The target is an SH3 domain-containing protein from Bradyrhizobium.

Target sequence: MKKLRLAAAALFAFPAISHASYTECSVPKETELANRPGGQTEPRWSPIEKGQKVAIRDTYRDWVFVVHYDKDSGESLYGWVQRDGLANCRAKDGTP

Starting minibinder: QNSDDSFSPEELEHMRKNDEVYRQLARKLLESGKPVTKDEIREAYKSVGLKPSEKVVEYFASFFSADADFFRNFASPPFFAAQ

This is the structural model for those sequences.
């Protein structure tokens, strides 16, 4: 293990890498969250609207488990979307 | 191309707290082998300083009533793993 990274710790203004390491994608079309890979959509969530962002948590076959922050409810929503339904994926504060 | 479509720091913090709730509940399901109760869900949210809507509580109660084998592959997933 390296000694002290000189990680100036509390307040780095340069890179925001201490905040997140995740892949962020957009949905080019209105997209529903499924409760399982290949499962039914969860009817209590609104669909993710065209152009909104999701954070990737995991993948399983052709399905991707994502987190979407719903501004209307102020809550994070979890669910599965098809891989082909994601676009413009970019790493934030890291590389996958 | 740019950050107005990215999650804000406030949104990321809320997502981080929700991830902690998710991890607590997934571990509880795997350790007990029993569905997670609504009271346990509310308690997990209280532990991170959030007050969930009943819609969220009902969602997670349904979500964590699923087969434990399914969640064994996803317990403690690394949402903010580059710590």
């Amino acid at each position: 293990m390296k000694k002290l990274r000189l990680a100036a710790a509390a307040l780095f203004a340069f890179p925001a890498i201490s905040h997140a390491s995740y892949t962020e994608c957009s949905v080019p079309k209105e997209t529903e969250l499924a409760n399982r890979p290949g499962g039914q959509t969860e009817p209590r969530w609104s669909p993710i609207e065209k152009g909104q962002k999701v954070a990737i948590r995991d993948t399983y076959r052709d399905w991707v488990f994502v987190v979407h922050y719903d501004k209307d409810s102020g809550e994070s929503l979890y669910g599965w979307v098809q891989r082909d339904g994601l676009a413009n994926c970019r790493a934030k504060d890291g590389t996958p | 191309q740019n950050s107005d479509d990215s999650f804000s720091p406030e949104e990321l913090e809320h997502m981080r707290k929700n991830d902690e709730v998710y991890r607590q509940l997934a571990r509880k399901l795997l350790e007990s082998g029993k569905p997670v109760t609504k009271d346990e869900i509310r308690e997990a949210y209280k532990s991170v300083g959030l007050k969930p809507s009943e819609k969220v509580v009902e969602y997670f109660a349904s979500f964590f009533s699923a087969d434990a084998d399914f969640f064994r592959n996803f317990a403690s997933p690394p949402f903010f793993a580059a710590q």

All structures are predicted, and the binding changes are computed from them rather than measured.

## Variant 1: K55L/F70W

K55L/F70W is predicted to be neutral, so the starting design remains the current lead. Leucine at binder position 55 rests against target Trp45, as lysine did. Binder Trp70 lies against target Arg36 and Pro37, which the smaller phenylalanine only grazed, but the pair yields no net gain.

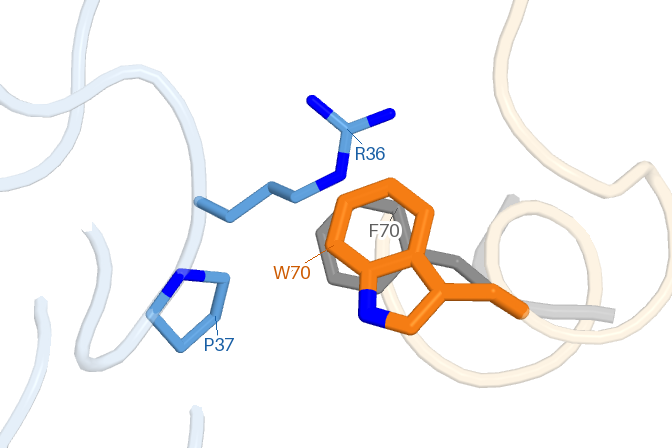
F70W beside target Arg36 and Pro37, with the old side chain gray, the new one orange and target residues blue. Only one of the repeated predictions is pictured each time, with dashes for its possible hydrogen bonds; only those that persist from model to model count as bonds in the text.

## Variant 2: E11Q/Y22L

With E11Q/Y22L, the modelled interface improves, and both mutations are kept. Binder Gln11 still contacts target Tyr69 but lacks glutamate's salt bridge to target Lys71. Binder residue 22 leaves target Arg57 and Phe65 for Tyr78, while binder Phe74 picks up both vacated partners. The smaller leucine may make room for this rearrangement, although neither mutation is tested alone.

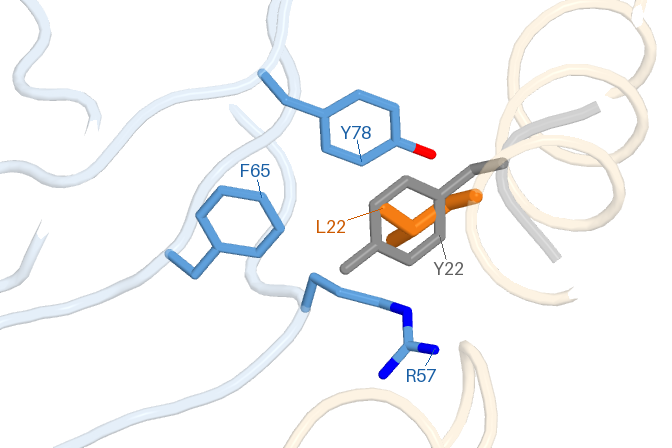
Y22L with target Arg57, Phe65 and Tyr78.

## Variant 3: R23D/V56W

R23D/V56W is predicted to be damaging and is discarded. Binder residue 23 has only marginal target contact in either form. Binder Trp56 extends valine's contact with target Glu75 to Leu77 and Tyr78, but the binder shifts and its Phe74 loses a backbone hydrogen bond to target Arg57. The indole may be too bulky, or the charge reversal may be responsible.

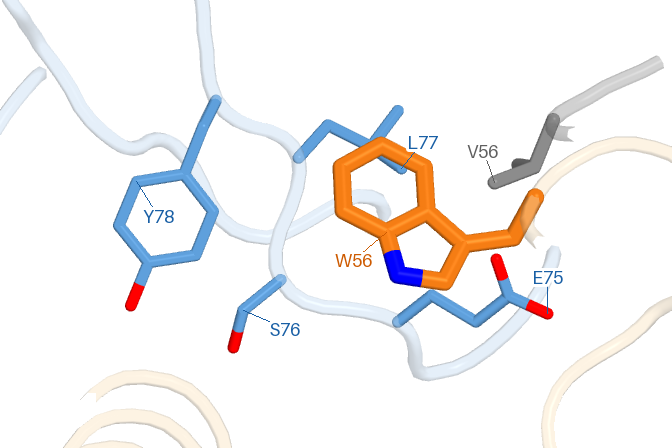
V56W with target Glu75, Ser76, Leu77 and Tyr78.

## Variant 4: A75F

Predicted binding is stronger with A75F, which joins the current lead. Alanine in this binder loop had no consistent partner, and phenylalanine only brushes target Asp58. Neighbouring binder Phe74 gains contact with target Tyr60 and loses its backbone hydrogen bond to target Arg57. These contacts do not clearly explain the gain.

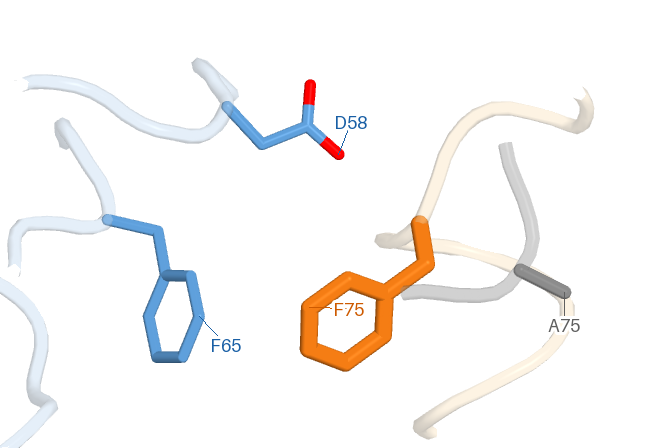
A75F with target Asp58 and Phe65.

## Variant 5: N18W/A66I

The modelled interface deteriorates with N18W/A66I, and neither mutation is kept. Binder Trp18 retains asparagine's contacts with target Ser76 and Tyr78 and adds Glu75, but binder His14 loses its hydrogen bond to target Ser76. Binder residue 66 stays at the fringe of target Arg36. Crowding by tryptophan is a plausible cause, though it is not isolated.

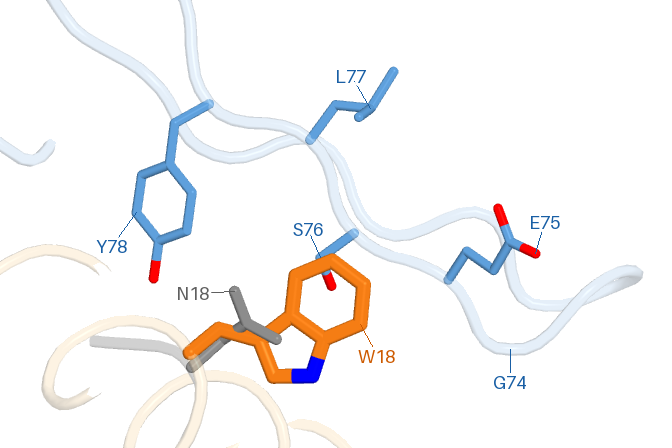
N18W along target Gly74 to Tyr78.

## Variant 6: F63S

F63S is predicted to be deleterious, so phenylalanine stays. Binder Phe63, in helix 3, lies against target Phe65, whereas the small, polar serine finds no lasting partner. New contacts elsewhere, including a salt bridge from binder Asp67 to target Arg36, apparently cannot replace the aromatic pairing.

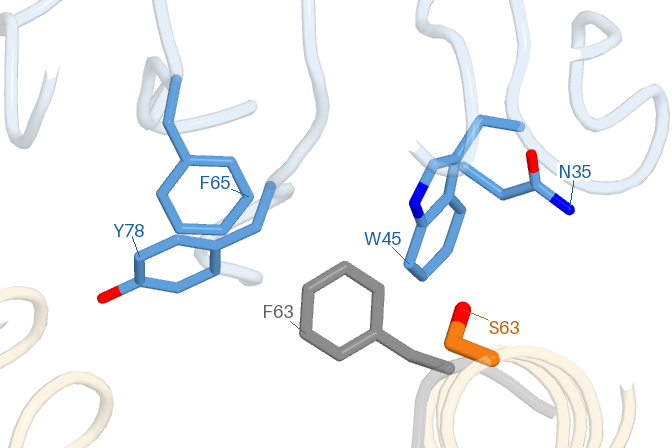
F63S with target Asn35, Trp45, Phe65 and Tyr78.

## Variant 7: F60Y

F60Y weakens predicted binding and is dropped. Binder Phe60 makes nonpolar contact with target Tyr78, and tyrosine exchanges this for a hydrogen bond to that residue's backbone. The bond may not repay the lost packing and the cost of removing the hydroxyl from water.

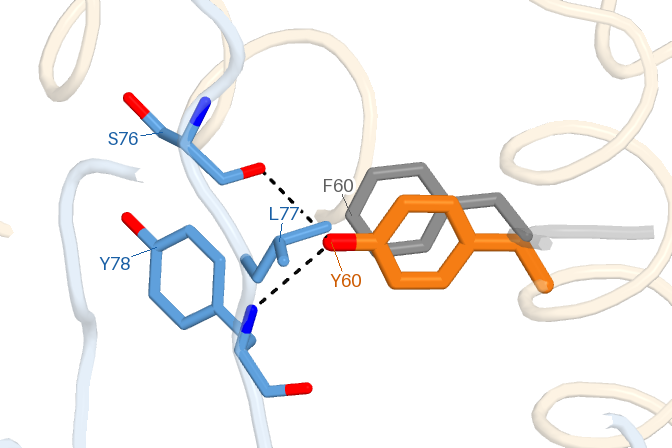
F60Y with target Ser76, Leu77 and Tyr78.

## Variant 8: N18S

N18S is predicted to be beneficial and is carried forward. In binder helix 1, serine keeps asparagine's contact with target Tyr78 but releases Ser76. Elsewhere, binder Leu12 reaches target Gly94, and binder Phe75 reaches target Trp80. A small residue may let the helix settle against the target strand, which would also fit the tryptophan result.

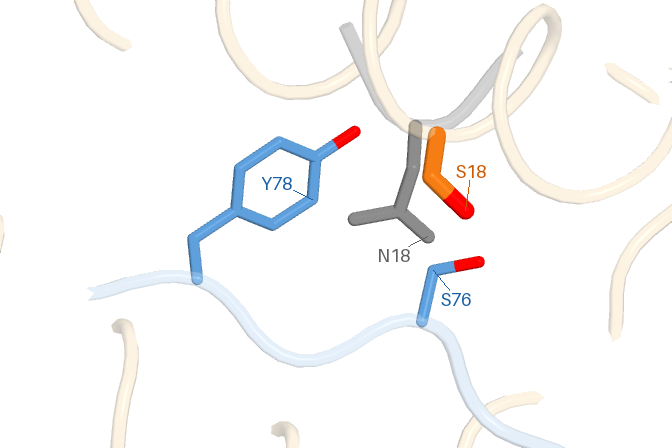
N18S with target Ser76 and Tyr78.

## Variant 9: H14N/V56L

H14N/V56L is predicted to be advantageous, and the variant becomes the current lead. Binder Asn14 touches less of the target than histidine did, yet preserves the Tyr69 contact and the hydrogen bonds to Ser76 and the Gly74 backbone. Binder Leu56, like valine, meets target Trp45 and Glu75, and binder Met15 gains target Tyr69. Either the compact amide or the longer aliphatic chain could improve the fit.

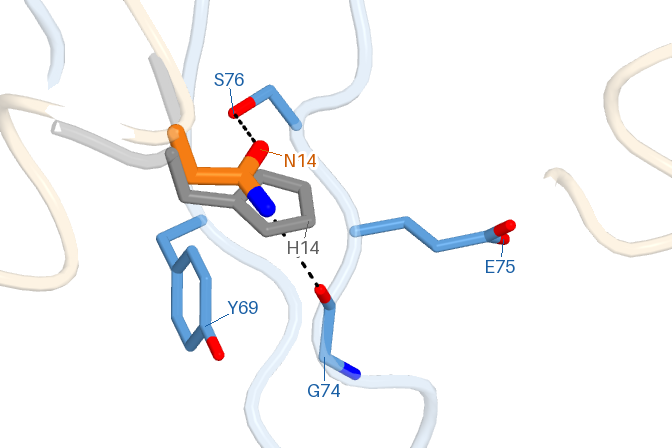
H14N with target Tyr69, Gly74, Glu75 and Ser76.

## Variant 10: F7K/F75Y

Predicted binding is far weaker with F7K/F75Y, which is rejected. Binder Phe7 nestles among target Tyr22, Glu24, Lys53, Val54 and Tyr69, whereas lysine offers only a salt bridge to Glu24. Binder Ser6, Leu12 and Asn14 also lose contacts. Binder Tyr75 hydrogen-bonds to target Trp80 and the Asn35 backbone but leaves Phe65. Losing the ring at position 7 is a likely cause, though both mutations may contribute.

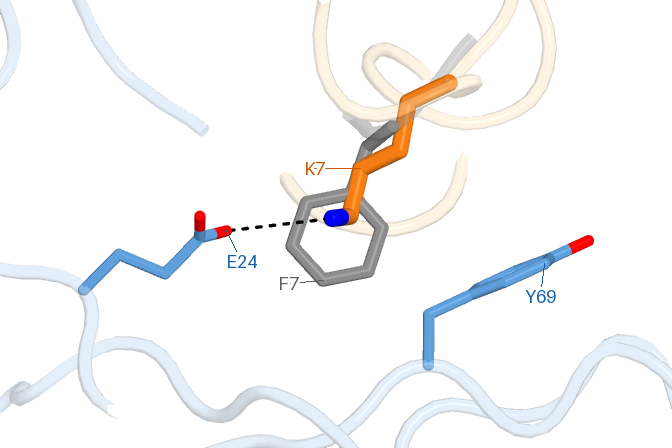
F7K with target Glu24 and Tyr69.

## Variant 11: R16Q

R16Q is predicted to be harmless, with no gain, and the current lead stands. Neither arginine nor glutamine at this site in binder helix 1 engages the target consistently, which probably explains why the charge is dispensable.

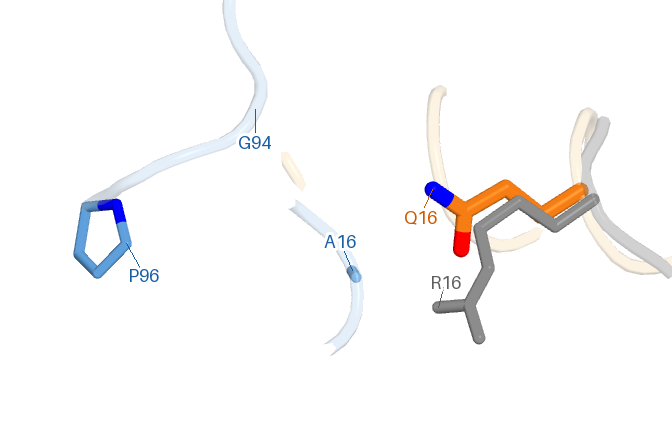
R16Q with target Ala16, Gly94 and Pro96.

## Variant 12: F75A

The reversion F75A is predicted to be harmful and is not adopted. In the current lead, binder Phe75 sits against target Phe65 and Trp80, and alanine reaches neither. The binder repositions, losing hydrogen bonds from its Asp19 to target Tyr78 and from its Ser76 backbone to target Asp58. The ring thus appears to anchor the binder's orientation.

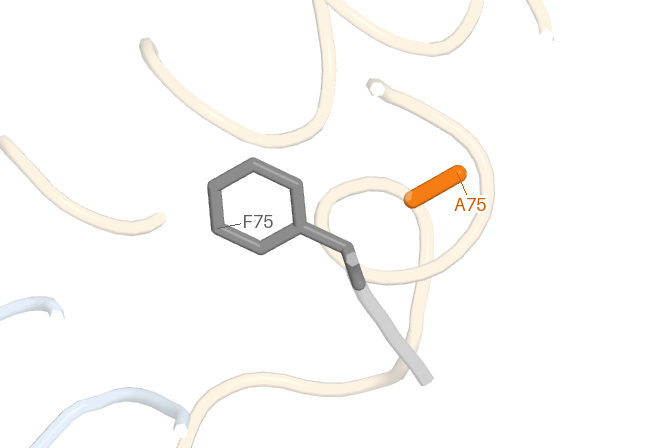
F75A, with no target residue near enough to draw.

## Variant 13: S53N

With S53N, the modelled interface deteriorates, so serine is retained. Binder Ser53, in a loop, hydrogen-bonds to target Glu75 through both backbone and side chain. Asparagine touches the glutamate but makes neither bond, suggesting that this geometry needs the short hydroxyl side chain.

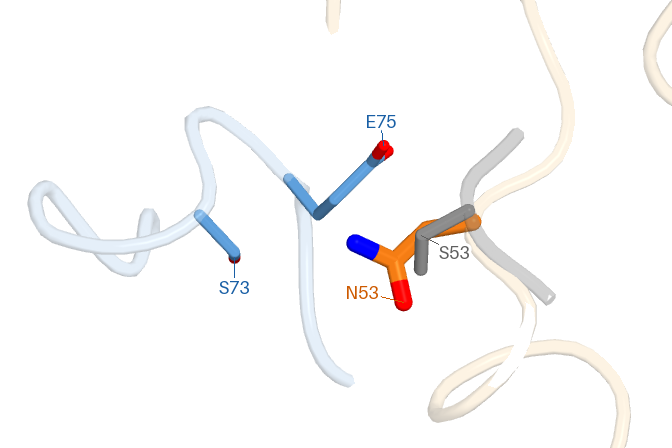
S53N with target Ser73 and Glu75.

## Variant 14: Q11A/F75I

Q11A/F75I is predicted to be damaging and is set aside. Binder Ala11 maintains glutamine's contact with target Tyr69, but binder Ile75 loses target Phe65 and Trp80, and the binder shifts. The resemblance to F75A suggests that a branched aliphatic chain cannot replace the ring, although Q11A may also matter.

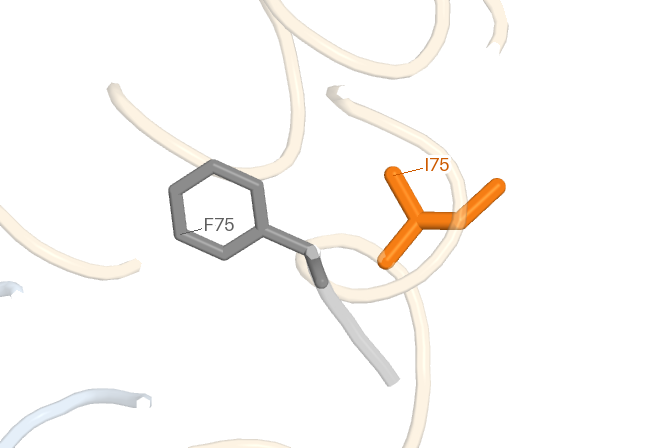
F75I, with no target residue close enough to show.

## Variant 15: D4E/K55R

D4E/K55R is predicted to be tolerated without benefit, leaving the current lead unchanged. Binder residue 4 bonds to target Lys53 through its backbone, which either acidic residue can do. Binder Arg55 keeps lysine's contact with target Trp45 and adds Arg44. Both mutations conserve charge, consistent with the similar outcome.

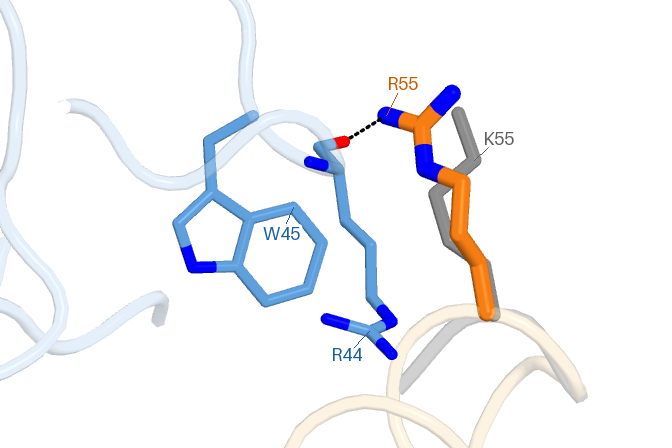
K55R with target Arg44 and Trp45.

## Variant 16: L29V

L29V leaves predicted binding essentially unchanged and is not kept. Neither side chain at this position in binder helix 1 makes persistent target contact, so the interface is probably indifferent to the exchange.

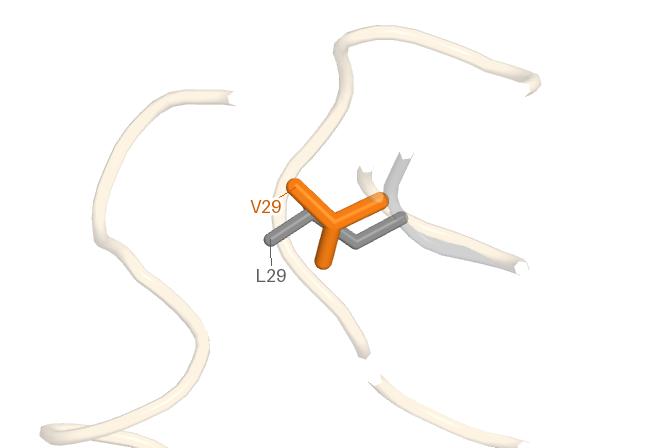
L29V, with no target residue within drawing range.

## Final design

The best design comes from variant 9 and carries E11Q/H14N/N18S/Y22L/V56L/A75F. Its interface is confidently modelled, and its predicted binding is far stronger than that of the starting design.

Final sequence: QNSDDSFSPEQLENMRKSDEVLRQLARKLLESGKPVTKDEIREAYKSVGLKPSEKLVEYFASFFSADADFFRNFFSPPFFAAQ

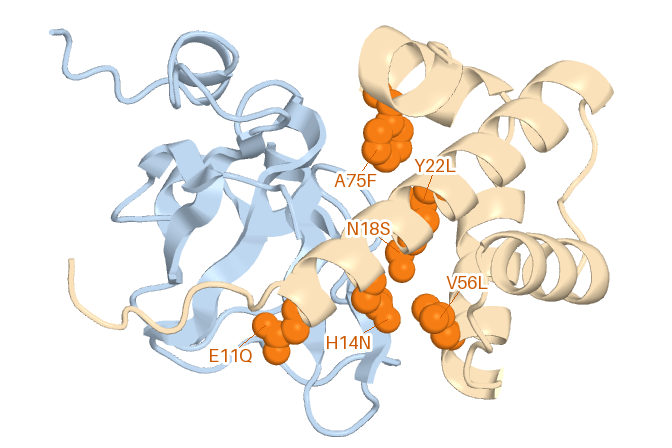
The final complex, with the target pale blue, the binder pale orange and side chains that differ from the start as orange spheres.

## What the predictions favor

The predictions favor phenylalanines facing the target's aromatic strand residues: binder Phe60 against target Tyr78, binder Phe63 against target Phe65, and binder Phe75 against target Phe65 and Trp80. Binder Phe7, beside target Tyr22 and Tyr69, probably belongs in this group, although it is changed only in a pair.

Along target Gly74 to Tyr78, compact polar side chains fare best. On the binder, these are Ser53 and Asn14, which supply hydrogen bonds, and the small Ser18. Binder Gln11, Leu22 and Leu56 also suit the modelled interface, but like Asn14 they are supported only by paired mutations. Binder Asp19 forms a salt bridge with target Arg57 in both the starting and final designs and remains untested.

Binder positions 4, 16, 29, 55 and 70 accept the substitutions tried. The predictions argue against removing the anchoring rings, adding a hydroxyl at binder position 60 or lengthening binder Ser53 and, less certainly, against tryptophan at binder position 18 or 56.